The target is a bAvd-like domain-containing protein from Eubacteriales: MQQEKFKVIGYIRNLINNVDKNLENFPKKDIEIKNRIRNSSYDLLELAYEANTTEDDGIKISIINKCIAKAKIIDFLVNLSYEKQIINNKRYIKFGESIDEIIKYLVGWKKSIKNQ

Starting antibody Fv, numbered sequentially along each chain: VH: QVQLQQSGAELVRPGTSVKVSCKASGYTKINNELEWIKQRPGQGLEWIGVIDRGDGDKNYNEKFRVKATLTADKSSSTAYMQLSSLTSDDSAVYFCARGNFVYWGQGTLVTVSA VL: DIVMTQAAPSVPVTPGESVSISCRSSKSSLLSGGNVVLFWFLQRPGQSPQVLIYRKFNRASGVPDRFSGSGSGTAFTLRISRVEAEDVGVYYCMQAKQDSLTFGSGTRLEIK

Structure prediction before any mutation:
């Protein structure tokens, strides 16, 4: 059974749900930040599904690296939202923990594939 | 441009209560959290708690949960901290802070003297 | 509760040189994935505190790049390169991993 290999997908889906619930009150002048967080989280899920359905290990690792890059840009945008005082400390910490878990599992997934 | 103006110094007797205010001007961000911080003379900083005017949530440092009561006036940008059952240990400067600690008030000196 | 310890109550420095200020937590301040939730503040004489560093050692807006944070586990460092006279004051670390925030005892930077 490969269900345990999908833990990162579950965490990414949770991130998407949290973005929808907790980032609804952006000022109009900063709406592009919100849109990029949302769209990047969708892209991240798409990339994770693509990696999971790819058989070639070299290509799979390359796609996982793109997932990590996408998670890092989401983290940057969350930091920017906090610095602009759009999101409070509680939300900032919660998103930070979510993104950190996603990166941890992506790195672990890449390691499990290495040279195999 | 963003300013947090705190109420003036207080000289009060032990066993009484005092209420410190913090009024924001020029602040237009959607983050409604206001933090309160204690600093005894010549000593470090101590977090008291936070009040969120948007959803009404409050969170206190357990050390201050009985001592301090945080409130806010919905119709203004003013928040209040009431300190009860005052002792000499409560003599300190009290700061308010907003915007994820970016904006700070000037501090309110509270002196508890017999 | 997480206790934050700054063992050095003061640190002298010559203008233009670099200095490091240390902070330890009683428990790991890790988030999932090993990242640190730690703030650094500066309080200049007679002034209110100002935030310098927040989560993952990000610098606050307007803070010069000569200020940087580092550390892992329970040991953390604020480094100030090319110290200037305006850097005089007391530096506080603060953990923000829990809902209840706690400050370190403070380290005073003195120009000598």
């Amino acid at each position: 059974m490969q269900q345990e290999k999908f833990k990162v997908i579950g965490y990414i889906r949770n991130l998407i749900n949290n973005v929808d619930k907790n980032l609804e009150n952006f000022p109009k002048k900063d709406i592009e930040i919100k849109n990029r967080i949302r769209n990047s989280s969708y892209d991240l899920l798409e990339l994770a599904y693509e990696a999971n359905t790819t058989e070639d290990d070299g290509i799979k690792i390359s796609i996982i690296n793109k997932c990590i890059a996408k998670a890092k840009i989401i983290d940057f945008l969350v930091n920017l939202s906090y610095e602009k005082q759009i999101i409070n400390n509680k939300r900032y910490i919660k998103f930070g923990e979510s993104i950190d878990e996603i990166i941890k599992y992506l790195v672990g997934w890449k390691k499990s594939i290495k040279n195999q | 441009q963003v300013q947090l103006q705190q109420s003036g110094a207080e000289l009060v007797r032990p066993g009484t209560s005092v209420k410190v205010s913090c009024k924001a001007s020029g602040y237009t961000k959607i983050n409604n959290e206001l933090e309160w911080i204690k600093q005894r003379p010549g000593q470090g900083l101590e977090w008291i708690g936070v009040i969120d005017r948007g959803d009404g949530d409050k969170n206190y440092n357990e050390k201050f949960r009985v001592k301090a009561t945080l409130t806010a006036d919905k119709s203004s940008s003013t928040a209040y901290m009431q300190l009860s059952s005052l002792t000499s240990d409560d003599s300190a400067v009290y700061f308010c802070a907003r915007g994820n600690f970016v904006y700070w008030g000037q501090g309110t000196l509270v002196t508890v003297s017999a | 509760d997480i206790v934050m310890t700054q063992a050095a109550p003061s640190v002298p420095v010559t203008p233009g040189e670099s200095v490091s200020i240390s902070c330890r937590s009683s428990k790991s301040s890790l988030l999932s994935g090993g990242n640190v939730v730690l703030f650094w503040f500066l309080q200049r004489p007679g002034q209110s505190p100002q935030v310098l560093i927040y989560r993952k050692f990000n610098r606050a807006s307007g803070v010069p790049d000569r200020f940087s944070g580092s550390g892992s586990g329970t040991a953390f460092t604020l480094r100030i390169s090319r110290v200037e006279a305006e850097d005089v004051g007391v530096y506080y670390c603060m953990q923000a991993k829990q809902d209840s925030l706690t400050f370190g005892s403070g380290t005073r930077l003195e120009i000598k």

All structures and binding outcomes here are computed predictions, not laboratory measurements.

Candidate 1 combines VH I30->P, VH G99->L and VL Y54->M. Originally, I30 rests against target N25, P27 and I86, G99 grazes target Q85, and Y54 lies against target Y82 and Y92. With these mutations, the predicted hold on the target loosens sharply. No reliable pose emerges, so contacts cannot show which mutation is responsible.

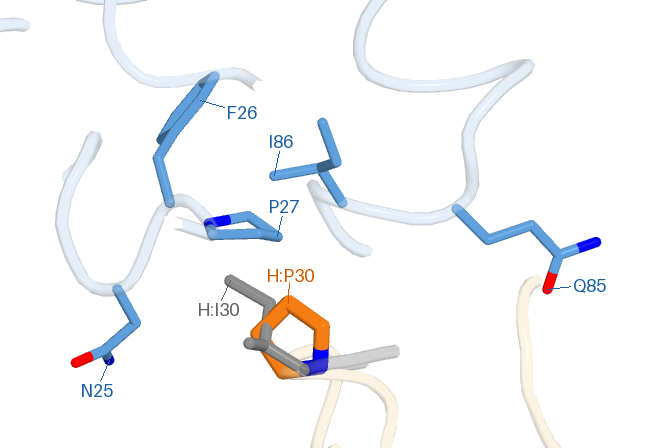
VH I30->P near target N25, P27 and I86, with the old side chain gray, the new one orange and target residues blue. Each close-up shows one of several predicted models, with close polar atoms joined by dashes; the text counts only contacts that most of the models share.

Candidate 2 carries VH D52->Q, VH Y103->N and VL K56->Y. D52 has no stable contact, Y103 brushes target Q85, and K56 forms salt bridges with target D75 and D100. Modeling suggests that this set greatly loosens binding versus the starting design. The pose is uncertain, though removing a positive charge beside these acids may contribute.

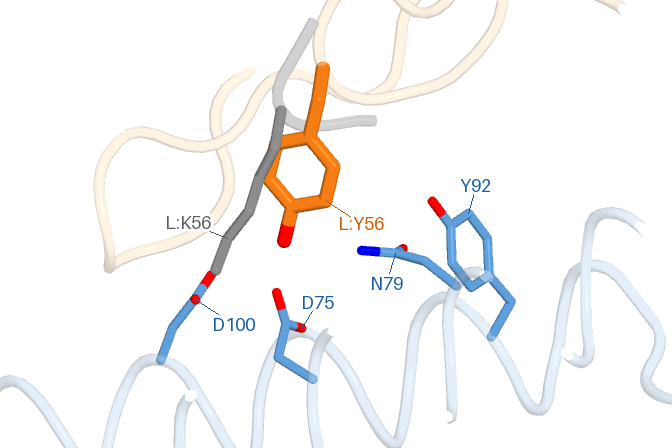
VL K56->Y with target D75, N79, Y92 and D100.

Candidate 3 changes the binder by VH Y103->N, VL S32->Y and VL G33->N. Y103 brushes target Q85, S32 hydrogen-bonds to target E101, and G33 skims target D100 and K104. What follows for predicted binding is impairment. There is no dependable pose to explain it.

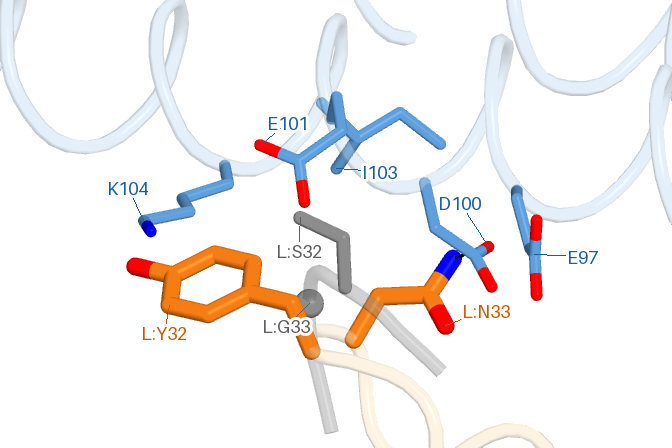
VL S32->Y and G33->N with target D100, E101 and K104.

Candidate 4 makes VH G99->L and VH Y103->F, both at the fringe of target Q85, and VL A60->P, which has no regular target partner. This variant shows reduced predicted binding. Its placement is unresolved, leaving the cause open.

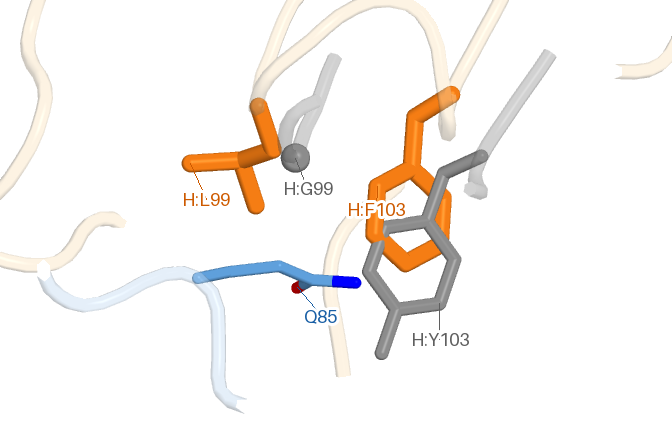
VH G99->L and Y103->F with target Q85.

Candidate 5 brings VH N31->K, VH N100->T and VL G33->N. N31 rests on target N88, N100 hydrogen-bonds to the target backbone at Y82 and I87, and G33 skims target D100 and K104. With these mutations, the modeled hold loosens. No trustworthy pose results, but the shorter threonine may be unable to reach asparagine's backbone partners.

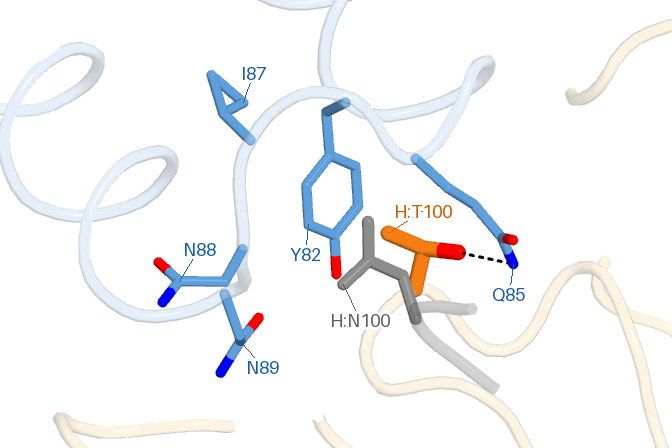
VH N100->T with target Y82, I87 and N88.

Candidate 6 introduces VH E33->D, VL G34->S and VL V37->L. E33 hydrogen-bonds to target N88, G34 makes no lasting contact, and V37 sits against target I93. The modeled complex suggests that this set tightens binding versus the start, and it becomes the current lead. D33 keeps the N88 bond, S34 still lacks a partner, and L37 covers target Y92 as well as I93. VH N31 also gains a bond to the target Q85 backbone. Leucine's longer reach across a hydrophobic patch plausibly helps, although no mutation is tested alone.

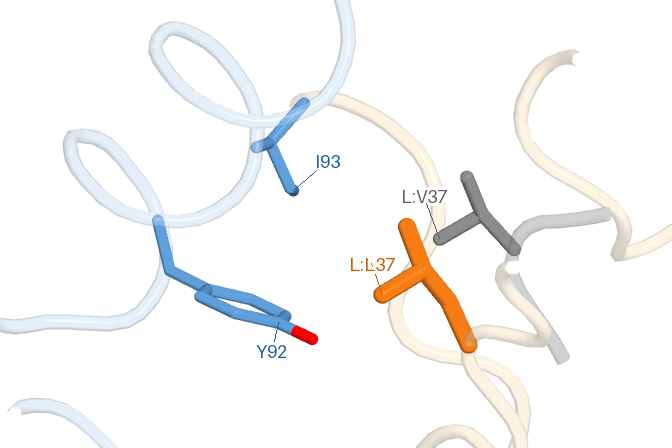
VL V37->L with target Y92 and I93.

Candidate 7 adds VH I30->T, VH G99->A and VL L31->A to that lead, where I30 leans on target Q85, G99 grazes it, and L31 lies against target E97. What follows is a predicted impairment of binding. T30 bonds to the Q85 backbone and A99 meets Q85, but A31 loses E97, and VH N31 and N100 each lose hydrogen bonding to the target backbone. These losses may outweigh the gains.

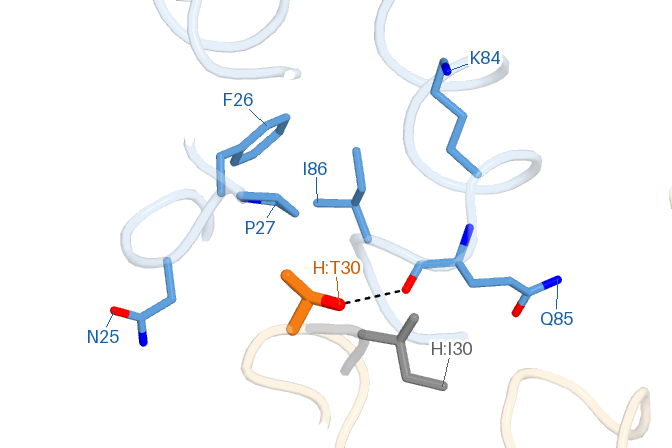
VH I30->T with target P27, Q85 and I86.

Candidate 8 combines VH I30->P, VL N35->Q and VL D99->Y. I30 leans on target Q85, N35 only skims target D75, G96 and D100, and D99 has no stable partner. This variant shows improved predicted binding and becomes the current lead. In a shifted pose, P30 nestles against target P27 and I86, while Q35 bonds to the target Y92 backbone and lies over G96. Y99 hydrogen-bonds to target N89 and the K90 backbone. The longer VL side chains probably reach groups their predecessors could not. The same proline appears in candidate 1, so it does not decide the outcome by itself.

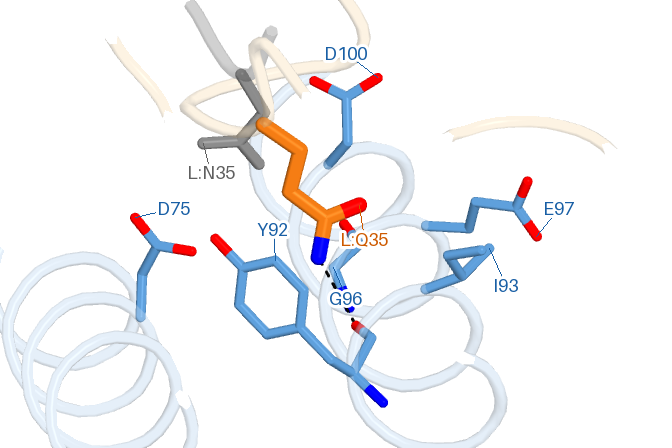
VL N35->Q with target D75, Y92, G96 and D100.

Candidate 9 carries VH D57->L, VL L37->I and VL K97->I. D57 forms a salt bridge with target K90, L37 covers target Y82, Y92 and I93, and K97 brushes target I93 and E97. With these mutations, the predicted hold loosens greatly. L57 and I37 both disengage, I97 stays marginal, and VL Q35 loses target Y92. Leucine cannot pair with a charge, and isoleucine's branching near the backbone may fit the hydrophobic patch poorly.

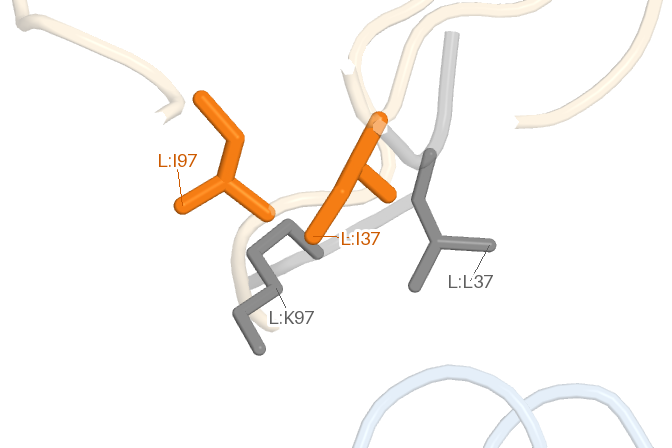
VL L37->I and K97->I, with the old binder laid onto the new pose and no target residue close enough to draw.

Candidate 10 makes VH D52->N, VL G33->I and VL K97->N. D52 now hydrogen-bonds to target N88 and pairs with target R91, the G33 backbone bonds to target D100, and K97 brushes target I93 and E97. The modeled complex suggests looser binding than in the current lead. N52 only grazes N88, I33 loses D100, and N97 remains peripheral. Asparagine has aspartate's size without its charge, so the missing salt bridge is a likely contributor.

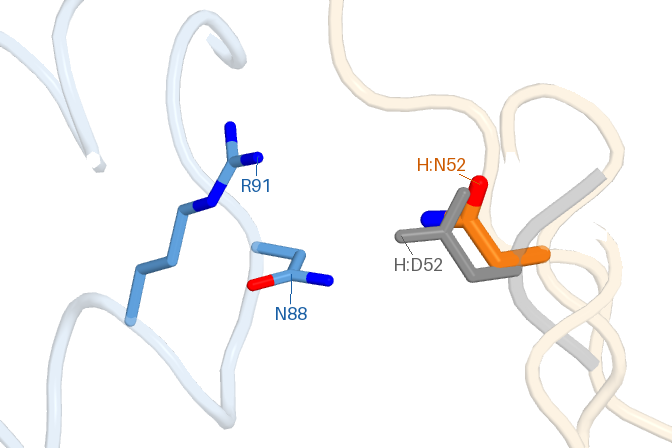
VH D52->N with target N88 and R91.

Candidate 11 changes the binder by VH N31->H, VH G99->D and VL F39->Y. N31 shares a backbone hydrogen bond with target Q85 and rests on target N88, while G99 and F39 lightly touch target Q85 and Y82, respectively. What follows for predicted binding is severe impairment. H31 and Y39 make only glancing contacts, D99 makes no steady one, and VH Y27 and K29 lose their grip on Q85. The bulkier histidine or the new charge may displace CDR-H1.

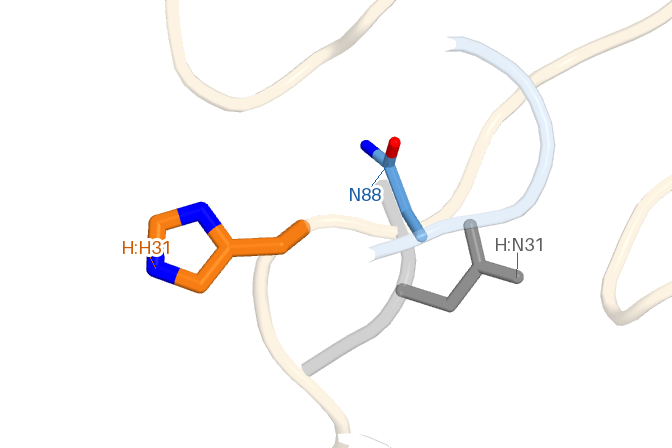
VH N31->H with target N88, the old binder laid onto the new pose.

Candidate 12 brings Y27->S, D52->Y and G99->T, all in VH. Y27 hydrogen-bonds to target Q85, D52 engages target N88 and R91, and G99 grazes Q85. This variant shows much reduced predicted binding. S27 loses Q85, although T99 meets it. Y52 lies against target N88 and K90 without the former polar bonds, and VH D33 loses its N88 bond too. Packing seems a poor substitute for this polar network.

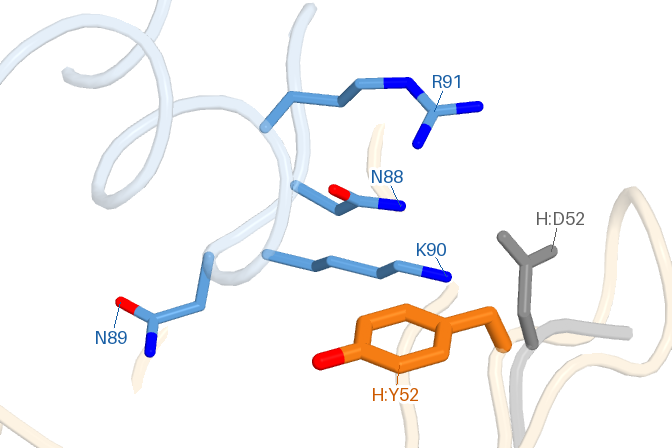
VH D52->Y with target N88, K90 and R91.

Candidate 13 introduces S32->K, Q35->N and K97->V, all in VL. S32 bonds to target D100, Q35 bonds to the target Y92 backbone, and K97 brushes target I93 and E97. With these mutations, the computed hold loosens. K32 gains a salt bridge to E97, N35 bonds to target N79 and Y92, and V97 stays marginal. However, VL L37 slips off target Y82 and I93, which may cost more than the new polar contacts return.

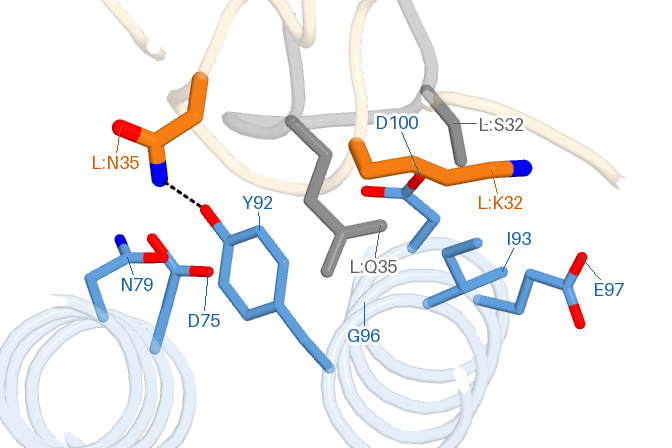
VL Q35->N and S32->K with target N79, Y92, E97 and D100.

Candidate 14 combines S34->W, Y54->F and A96->I, all in VL. S34 now bonds to target D75 and N79, Y54 skims target E83, and the A96 backbone bonds to target N89. The modeled complex suggests essentially unchanged binding, so the current lead stays. W34 spreads over target I68, A71, K72, D75 and I103, I96 meets target Y82 and Y92, and F54 has no stable partner. The added packing may be offset by losing the VH D52 salt bridge and the contact of VL Q35 with Y92.

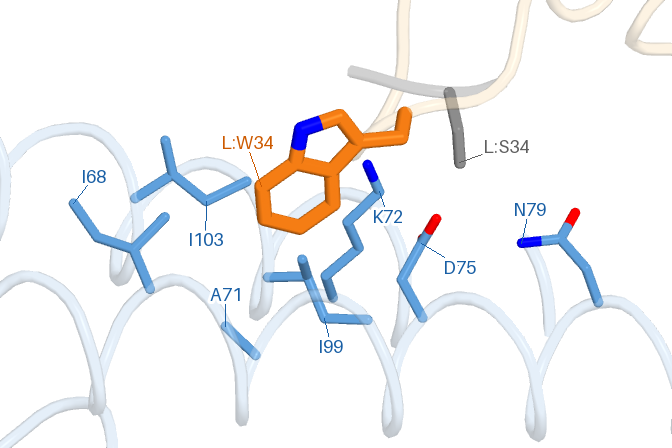
VL S34->W with target I68, A71, K72, D75 and I103.

Candidate 15 changes the binder by VH D52->W, VL R55->L and VL L101->V. D52 engages target N88 and R91, and L101 grazes target N89. R55 lies along target N79 and Y82, pairs with target E83 and bonds to target Y92. The predicted result is a large impairment. W52 only rests on target K90, L55 retains packing against Y82 and Y92, and V101 disengages. Removing salt bridges from both chains is a likely cause.

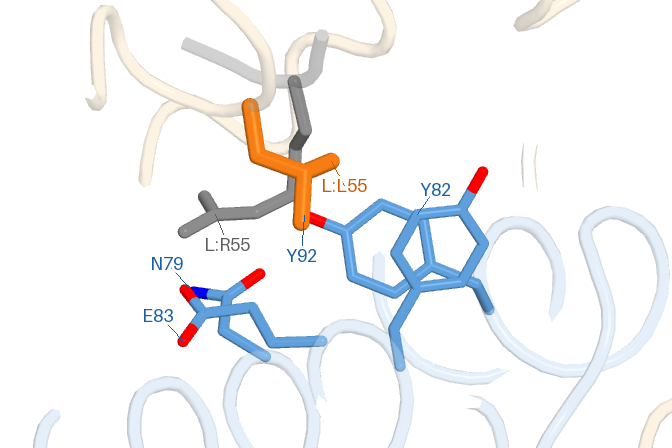
VL R55->L with target N79, Y82, E83 and Y92.

Candidate 16 carries D52->M, D57->L and G99->E, all in VH. The aspartates pair with target R91 and K90, respectively, and G99 grazes target Q85. This variant shows reduced predicted binding. M52 rests on K90, L57 merely skims it, and E99 meets Q85. Nonpolar side chains probably suit this basic patch poorly, and the new glutamate supplies no replacement salt bridge.

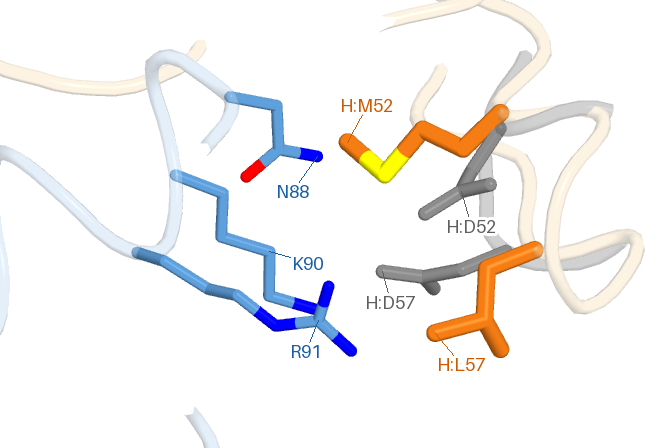
VH D52->M and D57->L with target N88, K90 and R91.

The best design overall is candidate 8, predicted to bind far better than the start. It carries VH I30->P and E33->D, with VL G34->S, N35->Q, V37->L and D99->Y.

Final sequence: VH: QVQLQQSGAELVRPGTSVKVSCKASGYTKPNNDLEWIKQRPGQGLEWIGVIDRGDGDKNYNEKFRVKATLTADKSSSTAYMQLSSLTSDDSAVYFCARGNFVYWGQGTLVTVSA VL: DIVMTQAAPSVPVTPGESVSISCRSSKSSLLSGSQVLLFWFLQRPGQSPQVLIYRKFNRASGVPDRFSGSGSGTAFTLRISRVEAEDVGVYYCMQAKQYSLTFGSGTRLEIK

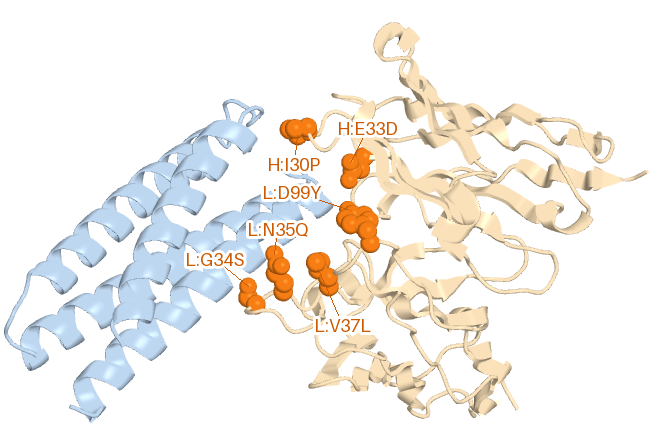
The whole final complex, with the target pale blue, the binder pale orange and side chains that differ from the start as orange spheres.

The predictions favor a binder that matches the target's local charges: aspartates at VH 52 and 57 for target R91 and K90, and arginine at VL 55 for target E83. They favor leucine at VL 37 on the patch formed by target Y82, Y92 and I93, flanked by hydrogen-bonding side chains long enough to reach the target backbone, as in VL Q35 and Y99. VH Y27, P30, N31 and D33 fit the target loop from Q85 to N88, while the small VL S32 and G33 bond to target D100.

The predictions disfavor trading salt bridges for hydrophobic bulk, and extra contact area brings no evident gain when existing bonds are lost. VH G99 and VL K97 also look best left alone despite their faint contacts, since every candidate replacing either fares worse. Because all mutations come in groups, each single-position preference remains an inference.